# Shaping a minibinder for 2-C-methyl-D-erythritol 2,4-cyclodiphosphate synthase

Target sequence: MFATGIGYDVHCLVEGRPLVLGGVTFDYPLGLEGHSDADVLCHAIADAILGAAGEPDIGHLFPNTDESIRGISSLEILRRVRAVLDERGHVLNTIDSTLIAEAPKIGPHLMAMKENIAGALGLPPGHVGIKATTNEKLGFLGRGEGIAAMAVAAIERQ

Starting binder sequence: SDEEEAEEEARIFMQVLKIVVRAANRRDPNVSDEALEALYRKVRKKMIHSTMPGLYDEELLRRFRELVRRLRREQ

In silico complex, binder last:
């Protein structure tokens, strides 16, 4: 049976943190606040996959109070989410996603981000879609105060 | 256009700079103008190298100095 899930994540941009998106560190003056590397794209993708599998969300599986995951790479979170699917006998098919950011420009890093996420999930890069858009100057996203991501996952439940 | 893209990048640069400068001021309310200008140059180096540099240097610096004046008035 095919199942779908959605994920959404948002983090504020703060001084003094590296900016990691899709496993790539961007040369940007601000980074995303969070307990892990705060890779908002990977977090949205993880939640989409877990939702398609009927599992608890990323915050339940990787709680902020767990010291063993402090500073964990979000690519490692994706690897662990893939392991949850494997344990359940589910097959991951495709991922599509959208980043909502006024800056930085994502295009120059797009292929590296796809390769990182696909590698972590055991998918061909062509099965991972990543798009970007601004928030049209609206709200805190349009003021450059945060970055959001949304994702959809398609899986085959066994 | 190139001019519209440059103005949009300048807009975002100023929003980021506002966040950085306000964070510095919260850490040290006595932060000097020279220290804030150093932050301006650091942020500019990271953000503006992907556009046509020099086109807006005087304008960006003017906007930065106005940001600092506004910050001082709020204290």
């Amino acid at each position: 049976m095919f199942a779908t899930g959605i994920g959404y994540d948002v983090h504020c941009l703060v001084e003094g943190r590296p900016l990691v998106l899709g496993g790539v560190t961007f040369d940007y003056p601000l980074g995303l606040e969070g307990h892990s590397d705060a890779d908002v794209l990977c977090h949205a993708i993880a939640d989409a996959i877990l939702g398609a599998a009927g599992e608890p969300d990323i915050g339940h599986l990787f709680p902020n109070t767990d010291e063993s995951i402090r500073g964990i790479s979000s690519l490692e979170i994706l690897r662990r989410v893939r392991a949850v699917l494997d344990e359940r006998g589910h097959v991951l098919n495709t991922i599509d996603s959208t980043l909502i950011a006024e800056a930085p420009k994502i295009g120059p890093h797009l292929m590296a981000m796809k390769e990182n996420i696909a590698g972590a999930l055991g998918l061909p890069p062509g099965h991972v879609g990543i798009k970007a858009t601004t928030n049209e100057k609206l709200g805190f996203l349009g003021r450059g105060e945060g970055i959001a991501a949304m994702a959809v996952a398609a899986i085959e439940r066994q | 256009s190139d001019e519209e893209e440059a103005e949009e990048e300048a807009r975002i640069f100023m929003q980021v700079l506002k966040i950085v400068v306000r964070a510095a001021n919260r850490r040290d309310p006595n932060v000097s103008d020279e220290a804030l200008e150093a932050l301006y140059r650091k942020v500019r180096k990271k953000m503006i190298h992907s556009t046509m540099p020099g086109l807006y240097d005087e304008e960006l610096l003017r906007r930065f100095r106005e940001l600092v004046r506004r910050l001082r008035r709020e204290q």

The site on the target, 2-C-methyl-D-erythritol 2,4-cyclodiphosphate synthase, consisted largely of loops. Target residues Y28, P29 and L30 formed a hydrophobic patch, while E15, D27, E102, K137 and R143 supplied charged groups. The 75-residue binder laid its first helix across the site, and its second helix met target residues D27 to P29.

None of these binders was made or assayed, so the structures and binding effects are all predictions. Each variant was compared with its parent, the best design up to that point.

## The hydrophobic patch and its surroundings

The first mutation was V16F, in helix 1 of the binder, where valine rested against target P29 and L30. V16F was predicted to impair binding severely. The variant could not be placed reliably on the target, which suggested that an aromatic ring was too large for the space valine had filled.

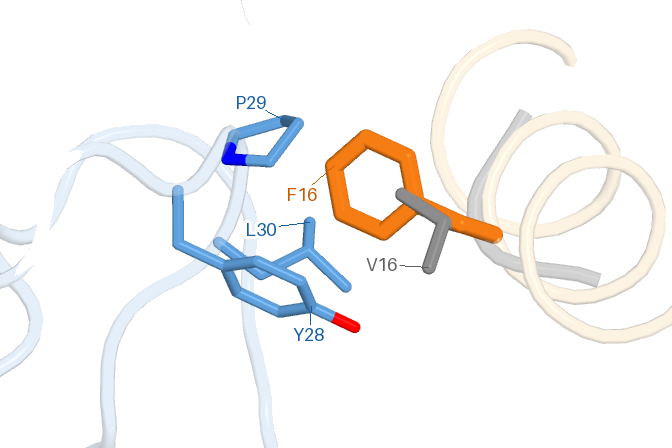
V16F is overlaid on the parent's pose, with the old side chain in gray, the new one in orange and target Y28, P29 and L30 in blue. Only one of the repeated predictions is pictured each time, with dashes for its possible hydrogen bonds; the description keeps to bonds found in a majority of the models.

H49R changed a helix 2 histidine that had no lasting contact with the target. The variant's predicted grip was tighter than before. Arginine made no lasting contact either, so the contacts did not explain the gain, although its positive charge may have suited the nearby target D27. The H49R variant became the parent.

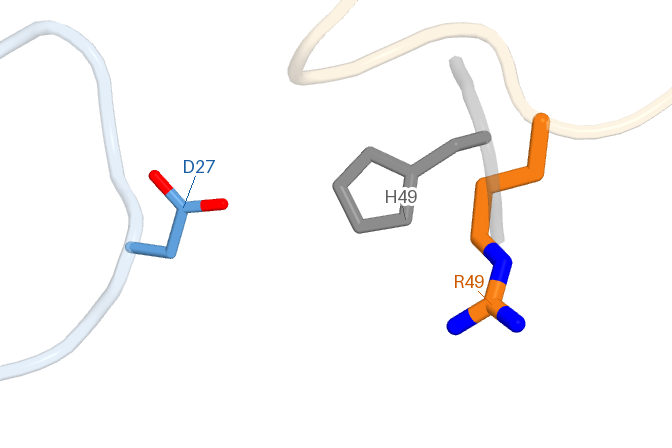
H49R is shown near target D27.

I12Y and I19L were introduced together in helix 1. Binder I12 had lain against target E102, and I19 against target L30 and E145. The pair was expected to leave the binder far less able to bind. No dependable complex emerged, and the loss could have come from the bulk of tyrosine, the different branching of leucine, or both.

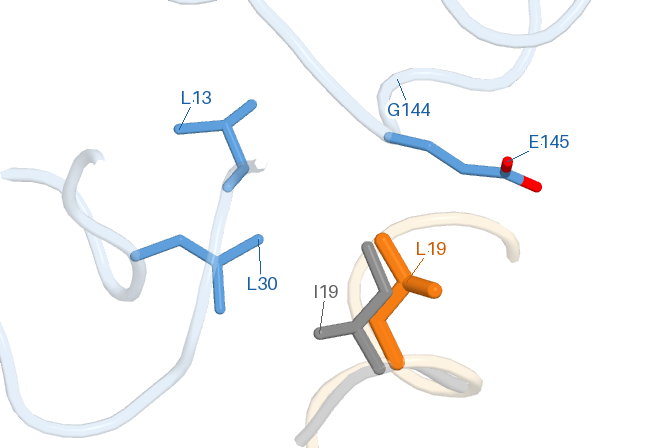
I19L is overlaid on the parent's pose among target L13, L30, G144 and E145.

The next variant combined V16L with K46N. Binder V16 had touched target P29 and L30, while K46, in helix 2, had touched P29 and formed a salt bridge with target D27. The computed effect on binding was strongly unfavorable, and the binder's position became uncertain. Leucine may have crowded the patch, and neutral asparagine could not form a salt bridge, but the two effects could not be separated.

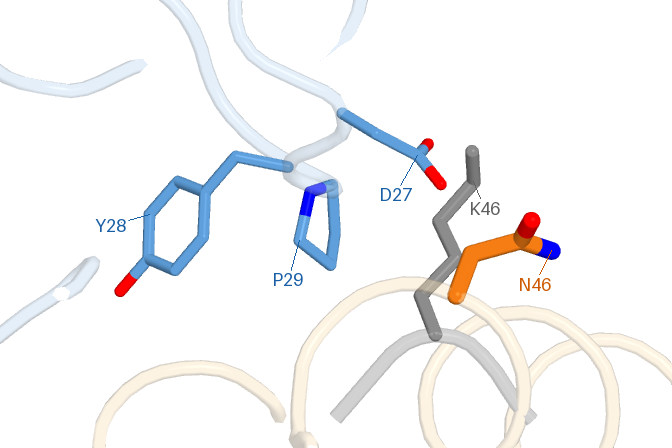
K46N is superimposed on the parent's pose beside target D27, Y28 and P29.

I19V removed one carbon from the binder isoleucine that met target L30 and E145. In the prediction, it impaired binding greatly, and no well-defined complex remained. Valine branches at the same atom as isoleucine but is shorter, so the full reach of the side chain seemed to matter.

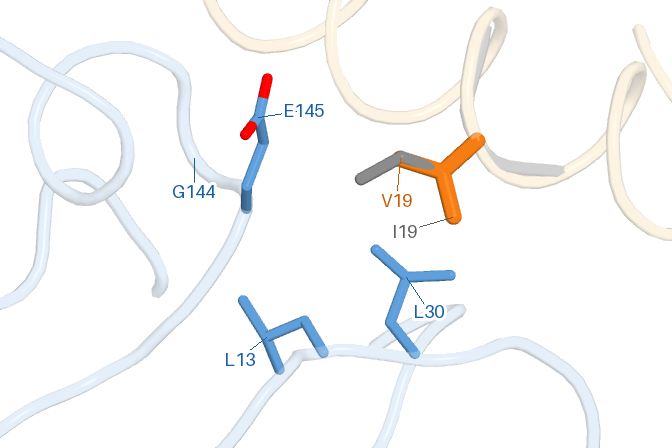
I19V is set on the parent's pose with target L13, L30, G144 and E145.

## Along the face of helix 1

Q15R was paired with L39E. Binder Q15 had leaned on target R143, whereas L39, in helix 2, had no persistent partner on the target. The modelled grip was much looser than before, with no trustworthy placement. Arginine may have been repelled by R143, and replacing leucine with a charged residue may have disturbed the binder's own fold.

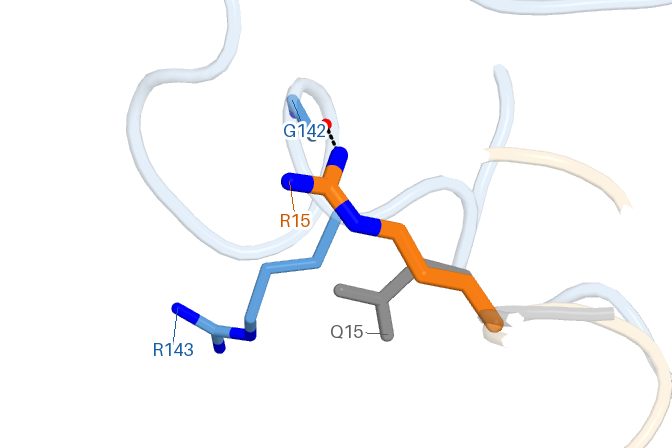
Q15R is shown with target G142 and R143.

Another variant joined V16L to A23G. Binder V16 had sat on target P29 and L30, and A23 had only grazed target E15. This binder was predicted to be far less able to bind, and its contacts could not be assigned. Both variants containing V16L had now fared badly, consistent with a snug space at position 16. Neither isolated that mutation, however, and glycine tends to destabilize a helix in its own right.

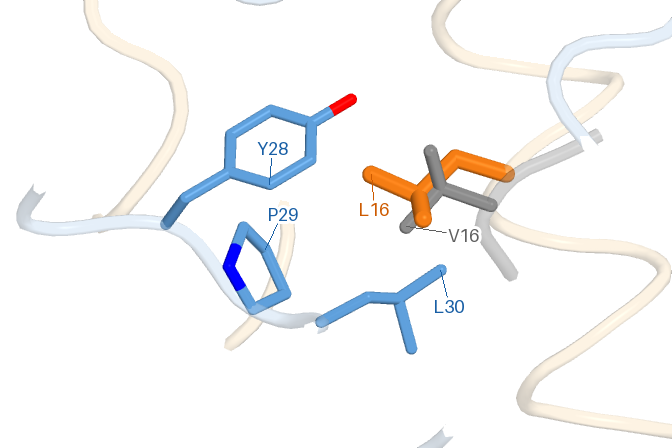
V16L is shown against target Y28, P29 and L30.

A23Y placed an aromatic ring where the binder's alanine had brushed target E15. Its predicted effect on binding was highly unfavorable. There was no reliable complex to inspect, but a plausible reading was that the helix passed too close to the target to accommodate tyrosine.

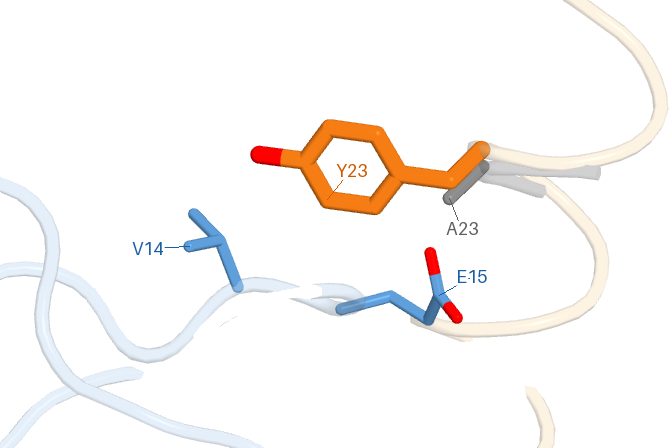
A23Y is overlaid on the parent's pose next to target V14 and E15.

Q15R was then made alone, replacing the glutamine that rested on target R143. It was predicted to impair binding. The arginine still touched R143 and hydrogen-bonded to its backbone, but it brought two positive charges together, and binder I19 lost contact with target E145. Repulsion or added length probably outweighed the new bond. The loss was smaller than that of the double mutant, implying that L39E had done additional harm there.

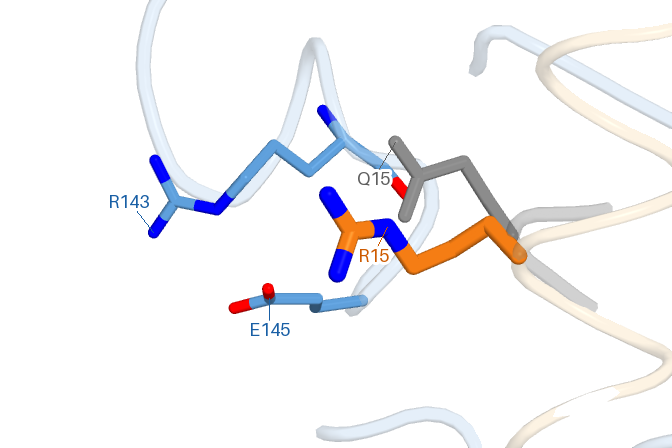
Q15R is shown with target R143 and E145.

Q15N shortened the same glutamine beside target R143 while keeping its amide. The variant's computed grip was tighter than the parent's. Asparagine stayed against R143 and added a hydrogen bond to its backbone. Since arginine had also made such a bond, the advantage apparently lay in making it with a short, uncharged side chain. Q15N joined H49R in the parent.

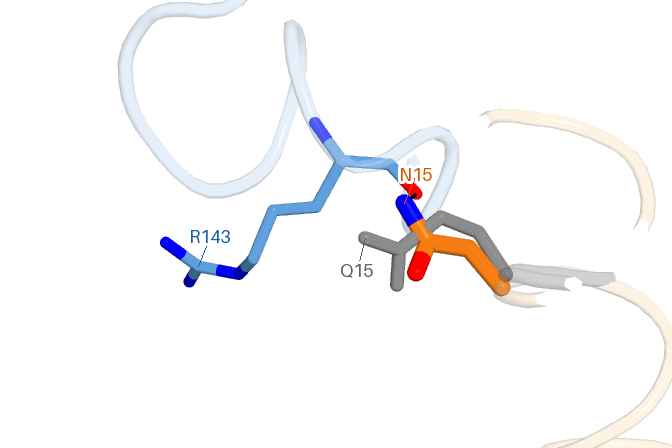
Q15N is shown beside target R143.

## The charged flanks

E8G removed a helix 1 side chain that formed a salt bridge with target K137 but also lay near the like-charged target E102. The mutation was expected to leave the binder less able to bind. Glycine scarcely reached K137, and binder R11 no longer packed against that lysine. New contacts appeared from binder I12, R49 and T51 to target R143, D27 and A103, respectively, but seemingly did not repay the lost salt bridge or a more flexible helix.

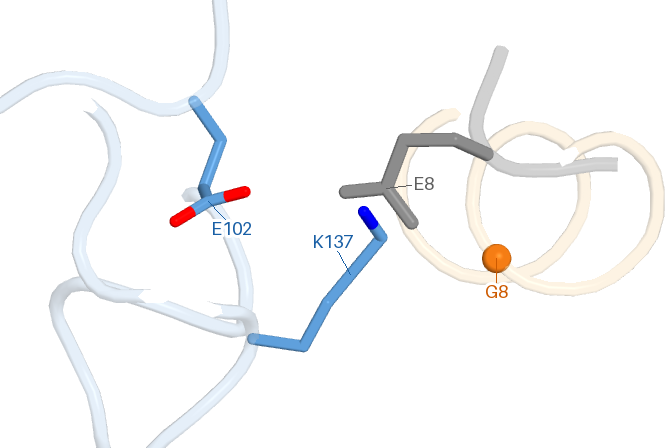
E8G is shown with target E102 and K137.

R27M, at the other end of helix 1, replaced the binder arginine that formed a salt bridge with target E15. The modelled effect on binding was strongly unfavorable, and the binder found no clear position. Methionine is long and flexible but carries no charge, suggesting that the ion pair had anchored this end of the helix.

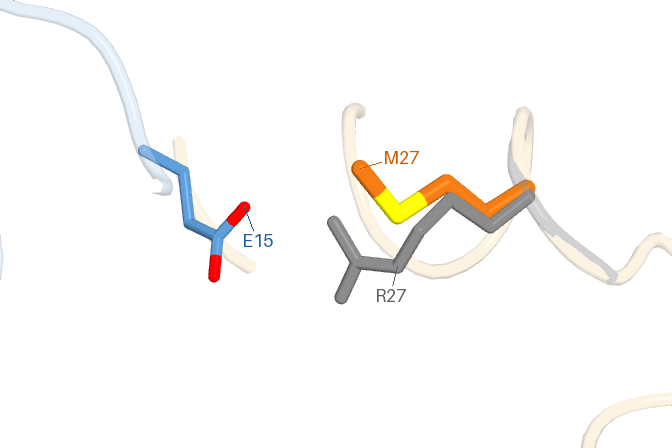
R27M is superimposed on the parent's pose near target E15.

I12A cut the binder isoleucine lying against target E102 back to a methyl group. It was predicted to impair binding sharply, leaving no dependable contacts to examine. Alanine favors helices, so lost packing, against the target or within the binder, was a likelier cause than poor helix formation.

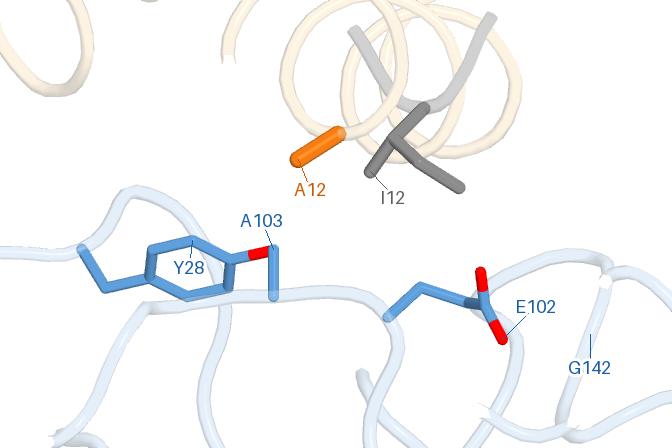
I12A is shown among target Y28, E102, A103 and G142.

## The loop after helix 2

M52Y changed a methionine in a binder loop that made no regular contact with the target. The predicted grip was about as tight as before. Tyrosine likewise found no steady partner, which probably explained the lack of effect, and the parent was retained.

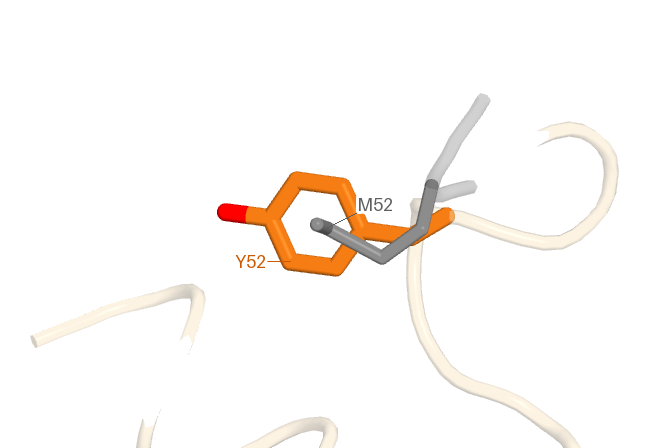
M52Y is shown with no target residue close enough to be drawn.

T51G and M52Y were next made together, at loop positions where neither original residue steadily touched the target. The pair was predicted to leave the binder better able to bind. The backbone of G51 hydrogen-bonded to target K105, while Y52 lay against target P104 and K105 and hydrogen-bonded to the K105 backbone. Elsewhere, binder R49 gained a salt bridge with target D27, and I12 lost its contact with target E102.

Because M52Y alone had changed little, the gain depended on T51G, either by itself or in concert with the tyrosine. Glycine permits backbone angles that threonine resists, and may have let the loop settle against the target. Both mutations were carried forward.

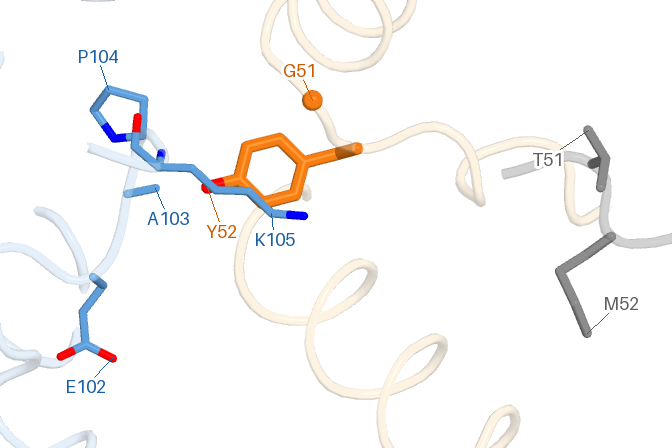
T51G and M52Y are shown with target E102, A103, P104 and K105, with the old binder overlaid on the new pose.

## Around target Y28 and L30

V16T was combined with S50Q. Binder V16 had rested on target P29 and L30, and S50, in helix 2, had lightly touched target D27 and Y28. The predicted effect on binding was unfavorable. T16 kept valine's contacts and hydrogen-bonded to Y28, and Q50 touched D27 and bonded to its backbone, but binder G51 lost its bond to target K105. Burying a hydroxyl group in the hydrophobic patch or shifting the loop may have cost more than the new bonds returned, though neither mutation was examined alone.

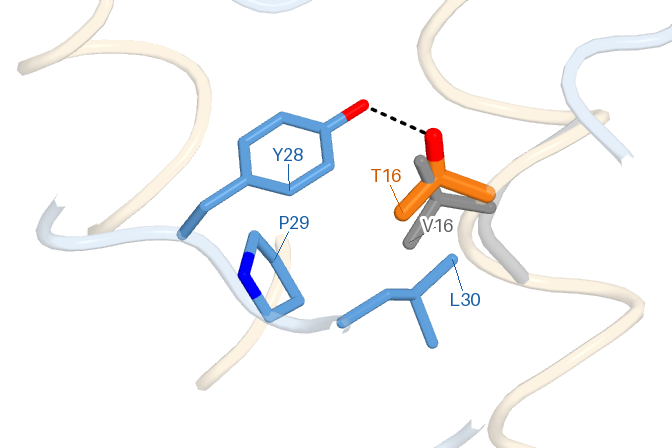
V16T is shown against target Y28, P29 and L30.

I19Y enlarged the helix 1 residue that lay on target L30. It was predicted to impair binding severely. Tyrosine touched target V14, E15 and L30 and hydrogen-bonded to the E15 backbone, so the contacts alone did not explain the loss. Taken with I19V and the double mutant containing I19L, the result suggested that this position needed the particular shape of isoleucine.

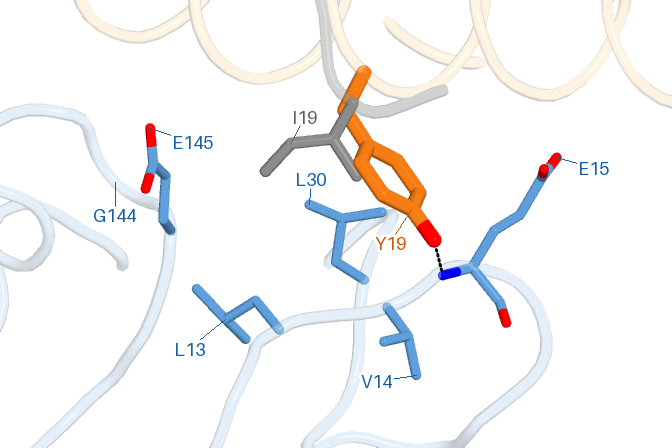
I19Y is shown among target L13, V14, E15, L30, G144 and E145.

## The interface as a whole

The best design carried Q15N, H49R, T51G and M52Y, and was predicted to bind far better than the starting binder, with a confidently modelled interface.

Final binder sequence: SDEEEAEEEARIFMNVLKIVVRAANRRDPNVSDEALEALYRKVRKKMIRSGYPGLYDEELLRRFRELVRRLRREQ

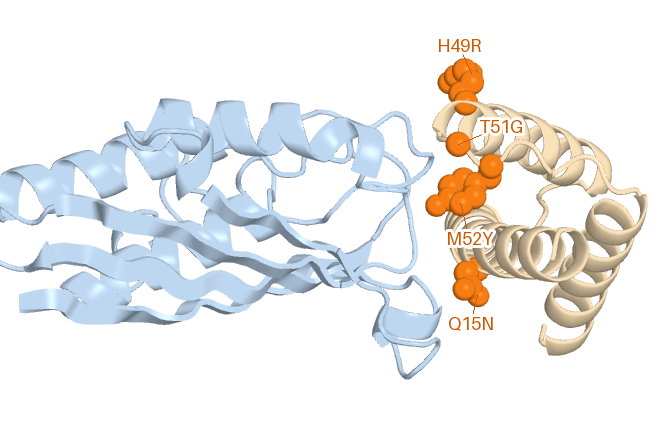
The final complex is shown with the target in pale blue, the binder in pale orange and the side chains that differ from the start as orange spheres.

The predictions favored a closely fitted hydrophobic center, with binder V16 and I19 on the target's Y28–L30 patch. Binder V43 and M47, which were never varied, joined K46 in covering the patch from helix 2. Isoleucine was also preferred at binder position 12, although its contact with target E102 did not persist in the final model.

Around this center, the favored design paired opposite charges: binder E8 with target K137, R11 with target E102, R27 with target E15, and R49 with target D27. A short, neutral amide at binder position 15 suited the backbone of target R143, and glycine followed by tyrosine at binder positions 51 and 52 suited target P104 and K105.

The predictions argued against resizing binder residues 12, 16 or 19, placing a bulky ring at 23, setting a positive charge at 15, or giving up the salt bridges at 8 and 27. Added contacts did not guarantee stronger predicted binding, and the favored variants were those that left the central packing and flanking charge pairs largely intact.